# Designing a minibinder against a helical face of bacteriohemerythrin

A binder for this site on bacteriohemerythrin, from a Nitrospirota bacterium, faces a mixed chemical problem. The largely helical surface sets leucine, methionine and tyrosine among many glutamates and several arginines, so nonpolar side chains must be covered without stranding the charges beside them.

The target sequence is: MQFIEWTQNMSVGIEEFDTHHRKLCSIINKLNDAVSGGKEDKIIREVLAELYNYTVYHFLAEEEAMERVEYPGYPLHRQEHLDLTLKTMELMRAAESSDIGGEVLDFLKNWLTHHILEVDKNYKEHFSSRSAG

The starting binder, 66 residues with two main helices, is: QSNLTEEQRKEIIREAFDDFYDKRRRYFYLKRRGLLGGDGSAEREYLAARQAYYDAKRAYLNAPLQ

Predicted complex (target, then binder):
Amino acid sequence: MQFIEWTQNMSVGIEEFDTHHRKLCSIINKLNDAVSGGKEDKIIREVLAELYNYTVYHFLAEEEAMERVEYPGYPLHRQEHLDLTLKTMELMRAAESSDIGGEVLDFLKNWLTHHILEVDKNYKEHFSSRSAG
Amino acid sequence: QSNLTEEQRKEIIREAFDDFYDKRRRYFYLKRRGLLGGDGSAEREYLAARQAYYDAKRAYLNAPLQ
Repeated sequence: MQFIEWTQNMSVGIEEFDTHHRKLCSIINKLNDAVSGGKEDKIIREVLAELYNYTVYHFLAEEEAMERVEYPGYPLHRQEHLDLTLKTMELMRAAESSDIGGEVLDFLKNWLTHHILEVDKNYKEHFSSRSAG
Repeated sequence: QSNLTEEQRKEIIREAFDDFYDKRRRYFYLKRRGLLGGDGSAEREYLAARQAYYDAKRAYLNAPLQ
């Protein structure tokens, strides 16, 4: 049973980004398994680095798409991306010296699911308007 | 002066982020309208600001824990 599960209602209508979102869910599930299973700090730090790197990759791709179509919500969206990027970097440094707790995992799950659903609603509607012809 | 606090390092990232997206917005605005100068300066400023943002993030992650 997965800690976070991508479901069809999270689709943004763009297969590339749906693939990115599924991978992000997978990495968060890996992090949750490592923390709850009491894995070594080195393993937890490696998974956090994987999360950070994939998050940066995904956000850059999403931001480029939003700029290309002149998505009106882009400035607020990229600020949300920075906030998560900074939080993930904080977690990576904290993992050098202390344990990562379950409240951090709940934060990441809730942030990602809310972000995907918000991005899906707003971004998908914008692309639907443009492709109505 | 000799050591930056955690919050000072994050503020450097936020400032670099703001500069990066300002330069990116300007570059793409000019590019879409065919207003880029022939010297490539808008693109160079955008790419330099992007690198500075990435460098600030890397510096934060690699800061010595001492």

Nothing here is measured in a laboratory: the structures and the effect of every mutation are computed. Each design is made by mutating the best binder so far, called the incumbent, and is compared with it.

## 1. Design L65D

Binding with L65D is predicted to hold. In the binder's terminal loop, leucine rests against target E96, whereas aspartate gives up that contact and makes a backbone hydrogen bond to target R93. The loop seems able to trade one interaction for another. The starting binder remains the incumbent.

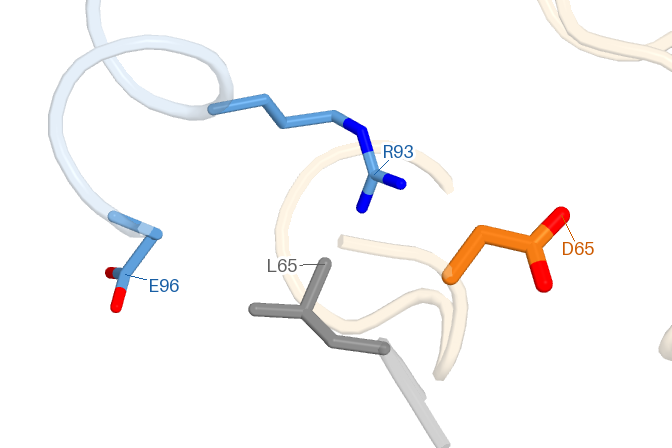
L65D near target R93 and E96, with the old side chain in gray, the new one in orange and target residues in blue. In every panel, a dashed line is a polar contact in that particular model; some don't hold up in repeat predictions, and the text doesn't count them.

## 2. Design K10V and R24K

Together, K10V and R24K are expected to leave binding as it is. On helix 1, valine loses the salt bridge from K10 to target E90 and only grazes target L86. Lysine at 24 still lies against target E67, but without arginine's salt bridge to it or contact with target E64. New polar contacts, including binder R14 with target D83, may compensate. Neither mutation is kept.

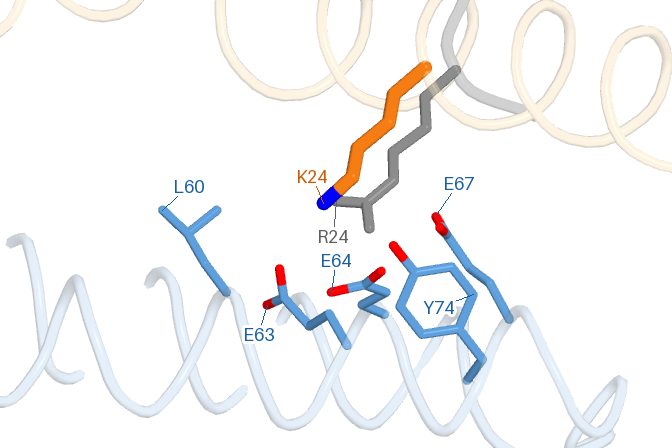
R24K with target L60, E63, E64, E67 and Y74.

## 3. Design K10F

With K10F in place, the binder plausibly binds far worse. The lysine that pairs with target E90 is gone, and no reliable bound structure emerges. Since valine is tolerated here alongside R24K, the bulky ring is a likelier cause than the lost charge alone. Lysine stays.

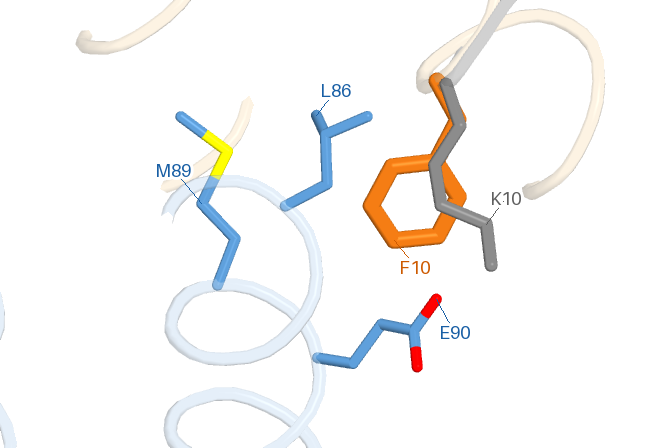
K10F with target L86, M89 and E90.

## 4. Design I13D and R32L

The pair I13D and R32L is probably much looser in predicted binding than the incumbent. On helix 1, I13 normally covers target L86 and R32 forms a salt bridge with target E70; the variant cannot be placed with confidence. A carboxylate against leucine should be costly, but the two effects cannot be separated, and both mutations are discarded.

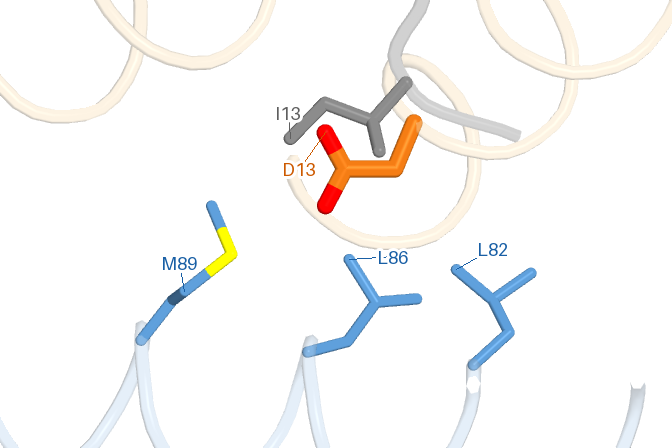
I13D, laid onto the earlier design's pose, with target L82, L86 and M89.

## 5. Design Y60F

If Y60F is made, the binder is predicted to bind about equally well. This helix 2 ring lies on target M89 and R93, with a backbone hydrogen bond to the latter. Phenylalanine preserves all of this and also touches target E90, suggesting that the hydroxyl is dispensable. The incumbent is unchanged.

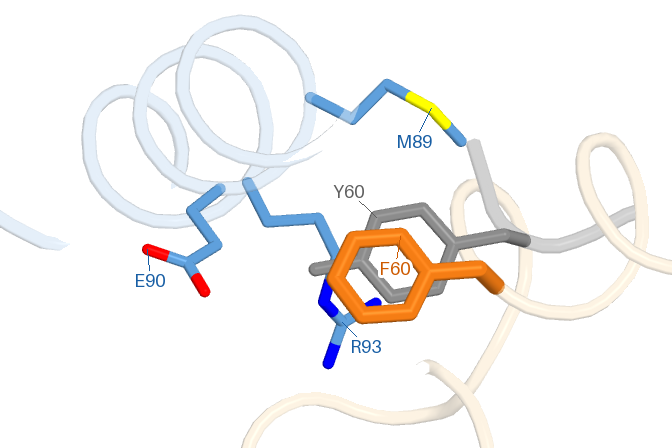
Y60F with target M89, E90 and R93.

## 6. Design F28Q

Relative to the incumbent, F28Q probably binds about the same in the model. The helix 1 phenylalanine has no persistent target contact at this stage, and glutamine merely brushes target E67. Little appears to be lost or gained, and the mutation is not adopted.

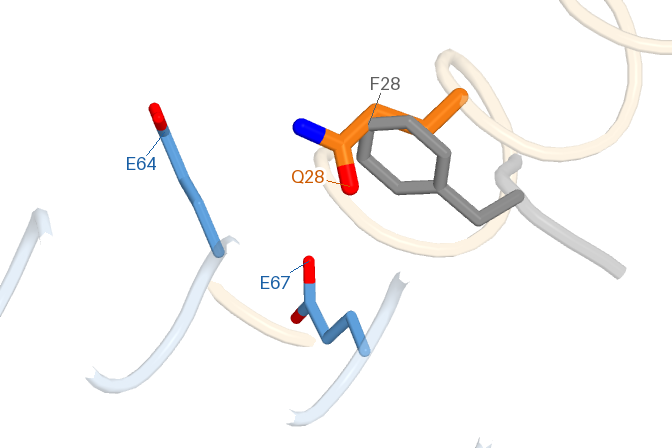
F28Q with target E64 and E67.

## 7. Design R32V

Predicted binding holds with R32V. Valine abandons the salt bridge to E70, in a target loop, and finds no lasting partner. Meanwhile, binder D18 pairs with target R78, and binder R24 engages target E63 and Y74. The original bridge therefore looks replaceable, although arginine stays in the incumbent.

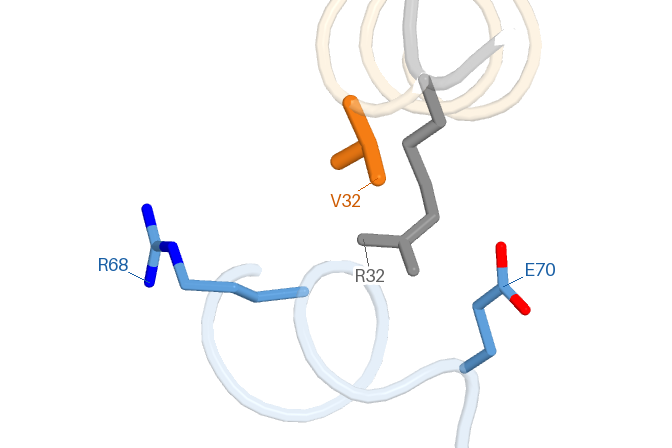
R32V with target R68 and E70.

## 8. Design K10R and K57V

K10R with K57V is expected to weaken binding greatly. In the incumbent, K10 pairs with target E90 while K57, on helix 2, lies against target M89. The variant has no dependable pose. Arginine keeps the charge but changes its geometry, and valine lacks lysine's long aliphatic stem; either could be responsible. Both lysines are retained.

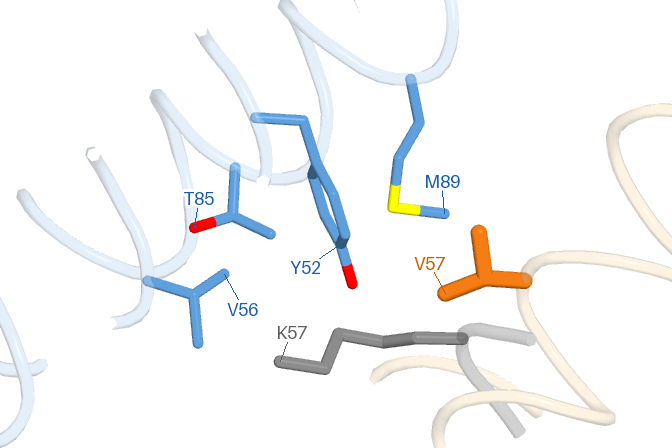
K57V with target Y52, V56, T85 and M89.

## 9. Design F17Q

With F17Q, the modelled binder plausibly binds far worse. The helix 1 phenylalanine spans target R78 and L82, but glutamine keeps only L82. Binder Y21 also loses target Y74, although binder F20 gains target L60. Removing the ring without forming a new interaction with the target arginine may explain the decline. The mutation is dropped.

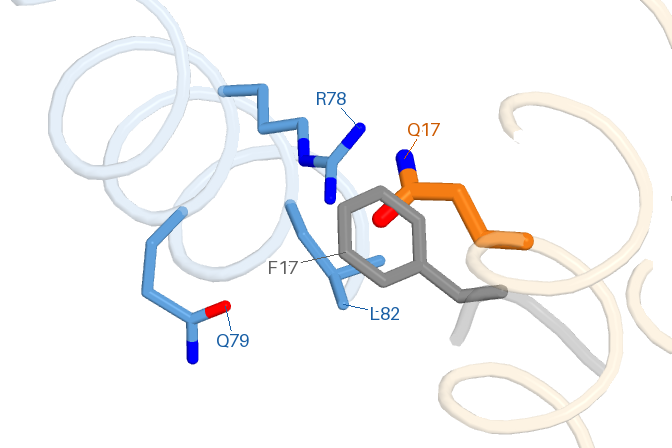
F17Q with target R78, Q79 and L82.

## 10. Design Y60R

Y60R is probably looser than the incumbent, as computed. Arginine keeps the contact with target M89 and the backbone bond to target R93, and adds a hydrogen bond to the backbone of target L86. However, it puts a positive charge near R93, where an aromatic ring previously rested. Repulsion plausibly outweighs the gain, and tyrosine remains.

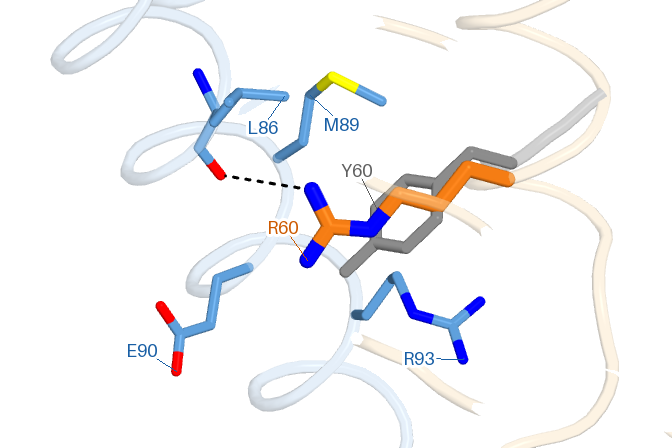
Y60R with target L86, M89, E90 and R93.

## 11. Design A63T

If A63T is made, binding is expected to be about equally good. Both residues hydrogen bond to target R93 through the backbone of the binder's terminal loop, an interaction that needs no particular side chain. Additional polar contacts elsewhere bring no evident benefit, so the incumbent stands.

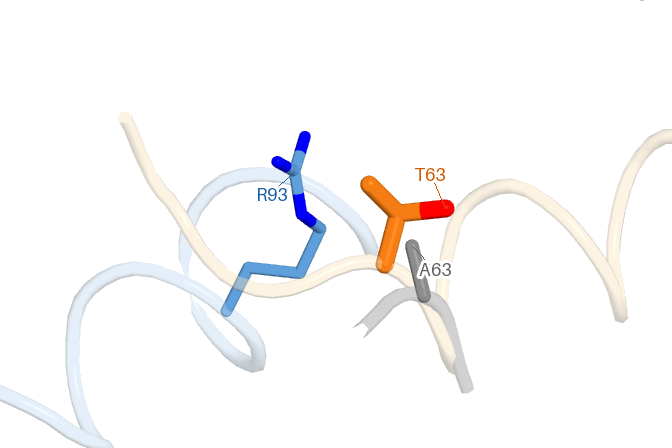
A63T with target R93.

## 12. Design R24I

Relative to the incumbent, R24I is predicted to bind far worse. Arginine lies along target E64 and E67 and forms a salt bridge with E67; with isoleucine, no trustworthy complex is obtained. Lysine is tolerated in design 2 even without that bridge, so this acidic patch seems to need a long, positive side chain more than one exact pairing. Arginine is retained.

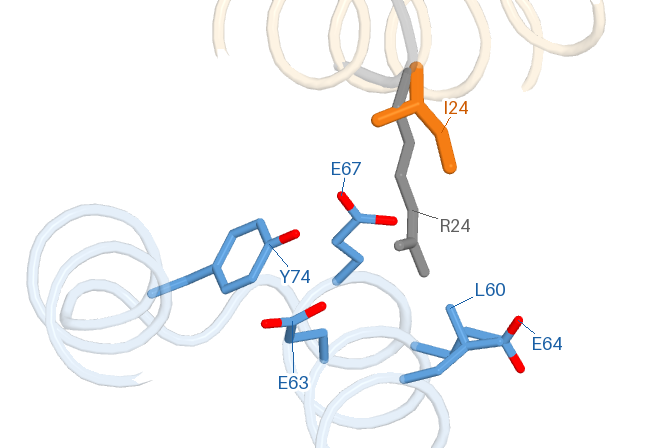
R24I, laid onto the earlier design's pose, with target L60, E63, E64, E67 and Y74.

## 13. Design Y60W

Binding with Y60W is predicted to improve. Tryptophan maintains tyrosine's contacts with target M89 and R93, including the backbone bond, and extends to target E90. Phenylalanine reaches the same residues without benefit, so the advantage may lie in the broader indole surface. Salt bridges also form from binder D18 to target R78 and from binder R24 to target E63. This design becomes the incumbent.

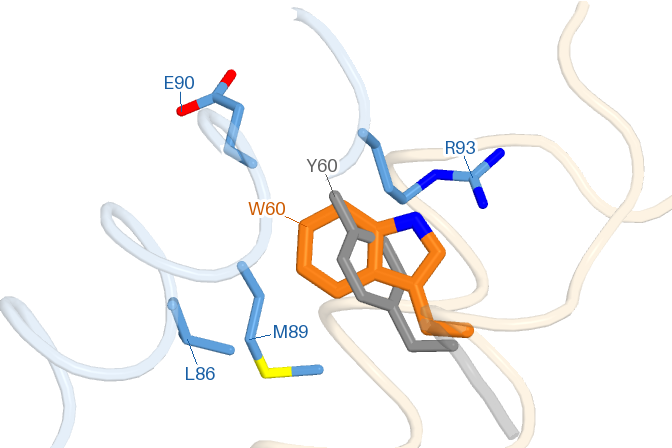
Y60W with target L86, M89, E90 and R93.

## 14. Design Y21A

Y21A is expected to improve binding. The helix 1 tyrosine touches target Y74 and R78, while alanine touches only R78, and binder R14 regains contact with target L82. The contacts alone hardly explain the gain, though a smaller residue may let the helix settle more comfortably. Y21A joins Y60W in the incumbent.

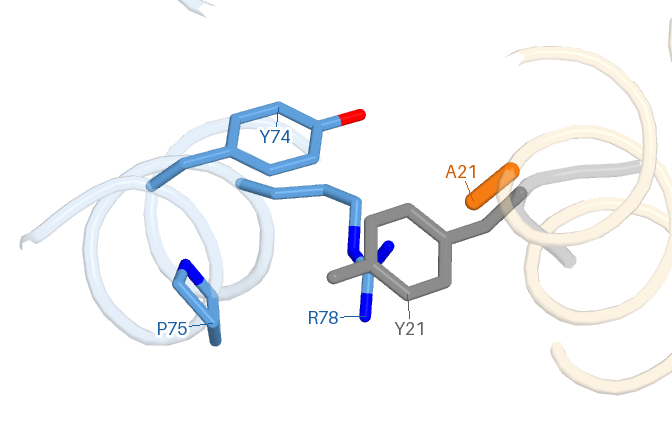
Y21A with target Y74, P75 and R78.

## 15. Design E6Q and L61T

With E6Q and L61T in place, the predicted binding is plausibly far worse. Neutral glutamine on helix 1 forfeits the salt bridge to target R93 and scarcely reaches target E90. On helix 2, leucine nestles among target Y52, M89 and M92, whereas the smaller, polar threonine only skims target M89 and R93. Either loss could matter, and neither mutation is carried forward.

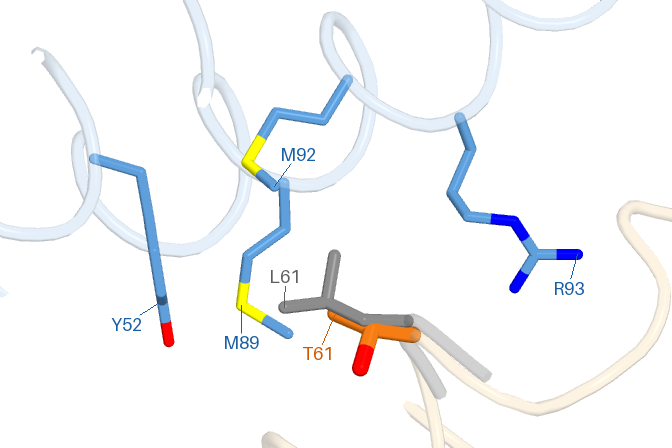
L61T with target Y52, M89, M92 and R93.

## 16. Design W60V

W60V is probably much looser than the incumbent in the model. In place of the indole's packing against target M89, E90 and R93, valine makes glancing contacts with target Y52, M89 and R93. Binder K57 leaves M89, and the backbone bonds from binder positions 60, 63 and 64 to R93 disappear. The ring apparently supports this whole end of the interface, and tryptophan stays.

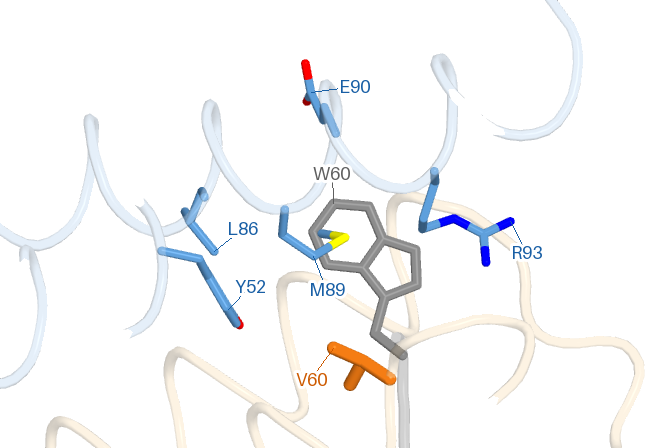
W60V with target Y52, L86, M89, E90 and R93.

## 17. Design E6D and F17N

If E6D and F17N are made together, the binder is predicted to bind better. Aspartate preserves the salt bridge to target R93 with a shorter side chain. Asparagine still contacts target L82 and replaces the ring's packing on target R78 with a hydrogen bond, which glutamine does not make in design 9. That bond may help, but the intervening mutations complicate the comparison, and neither change is tested alone. Both enter the incumbent.

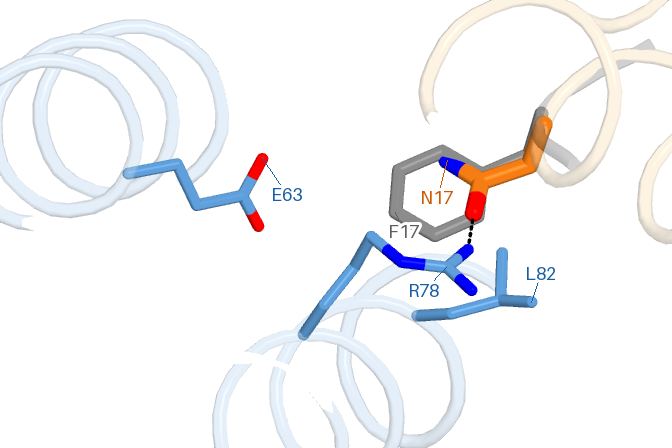
F17N with target E63, R78 and L82.

## 18. Design A21M and R32A

Relative to the incumbent, A21M with R32A is expected to bind far worse. Methionine adds target P75 to alanine's contact with target R78, while alanine at 32 loses arginine's links to target E70 and the backbone of target E67. Binder D18 and I13 also lose target R78 and M89, respectively, and binder R24 switches its salt bridge from target E63 to E67. Given the earlier tolerance of R32V and the gain from Y21A, crowding at 21 is a reasonable but unproven suspect. Both mutations are discarded.

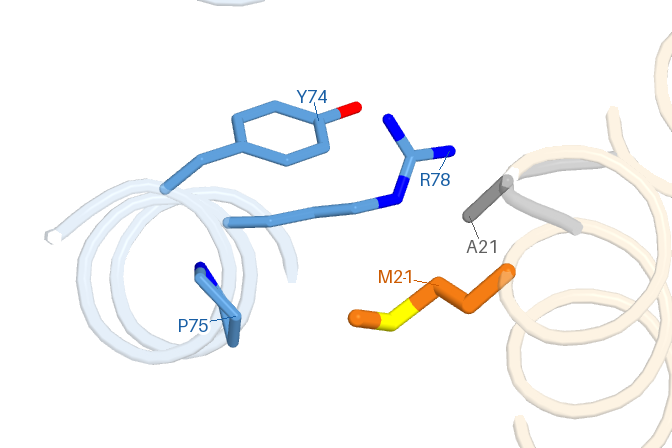
A21M with target Y74, P75 and R78.

## 19. Design Y54L

Binding with Y54L holds in the prediction. The helix 2 tyrosine rests on target V56, which leucine only just reaches. This contact seems to contribute little, and the incumbent is unchanged.

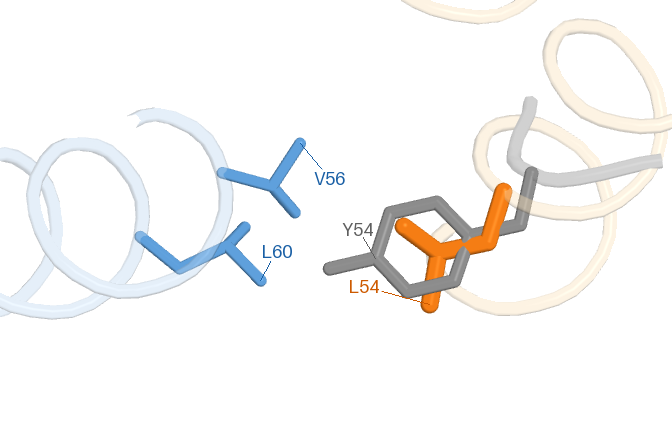
Y54L with target V56 and L60.

## What the target asks of a binder

The best binder is design 17, which carries E6D, F17N, Y21A and Y60W. Its interface is modelled with confidence, and its predicted binding is far better than that of the starting binder.

Its sequence is: QSNLTDEQRKEIIREANDDFADKRRRYFYLKRRGLLGGDGSAEREYLAARQAYYDAKRAWLNAPLQ

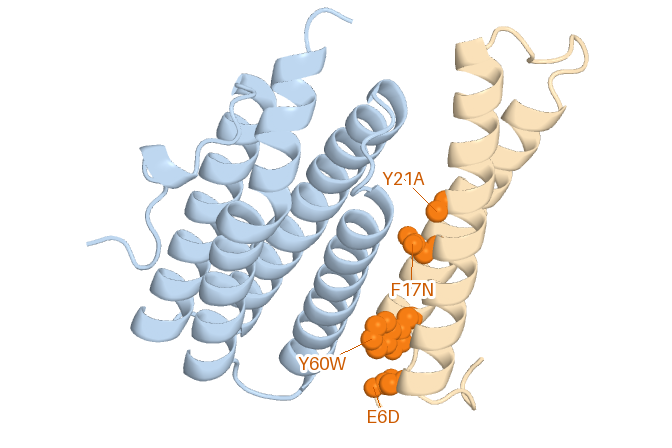
The final complex, with the target in pale blue, the binder in pale orange and the side chains that differ from the start as orange spheres.

The predictions favor a large aromatic residue at binder position 60, best of all tryptophan, lying across target M89, E90 and R93. Around it, they favor keeping binder I13, K57 and L61 over the nonpolar strip of target Y52, L86, M89 and M92, with an acid at 6 for target R93 and lysine at 10 for target E90. The evidence for positions 6, 13, 57 and 61 comes only from paired mutations.

Further along helix 1, the models prefer alanine at 21 and, in combination with D6, asparagine at 17 to hydrogen bond with target R78. Position 24 calls for a long, positive side chain facing the target glutamates around E63 and E67. Binder positions 28, 32, 54, 63 and 65 each tolerate the single substitution tried there.

The predictions disfavor valine or arginine at 60, phenylalanine at 10, isoleucine at 24 and, in the starting context, glutamine at 17. Less certainly, they argue against a charge at 13, a small polar residue at 61 and renewed bulk at 21.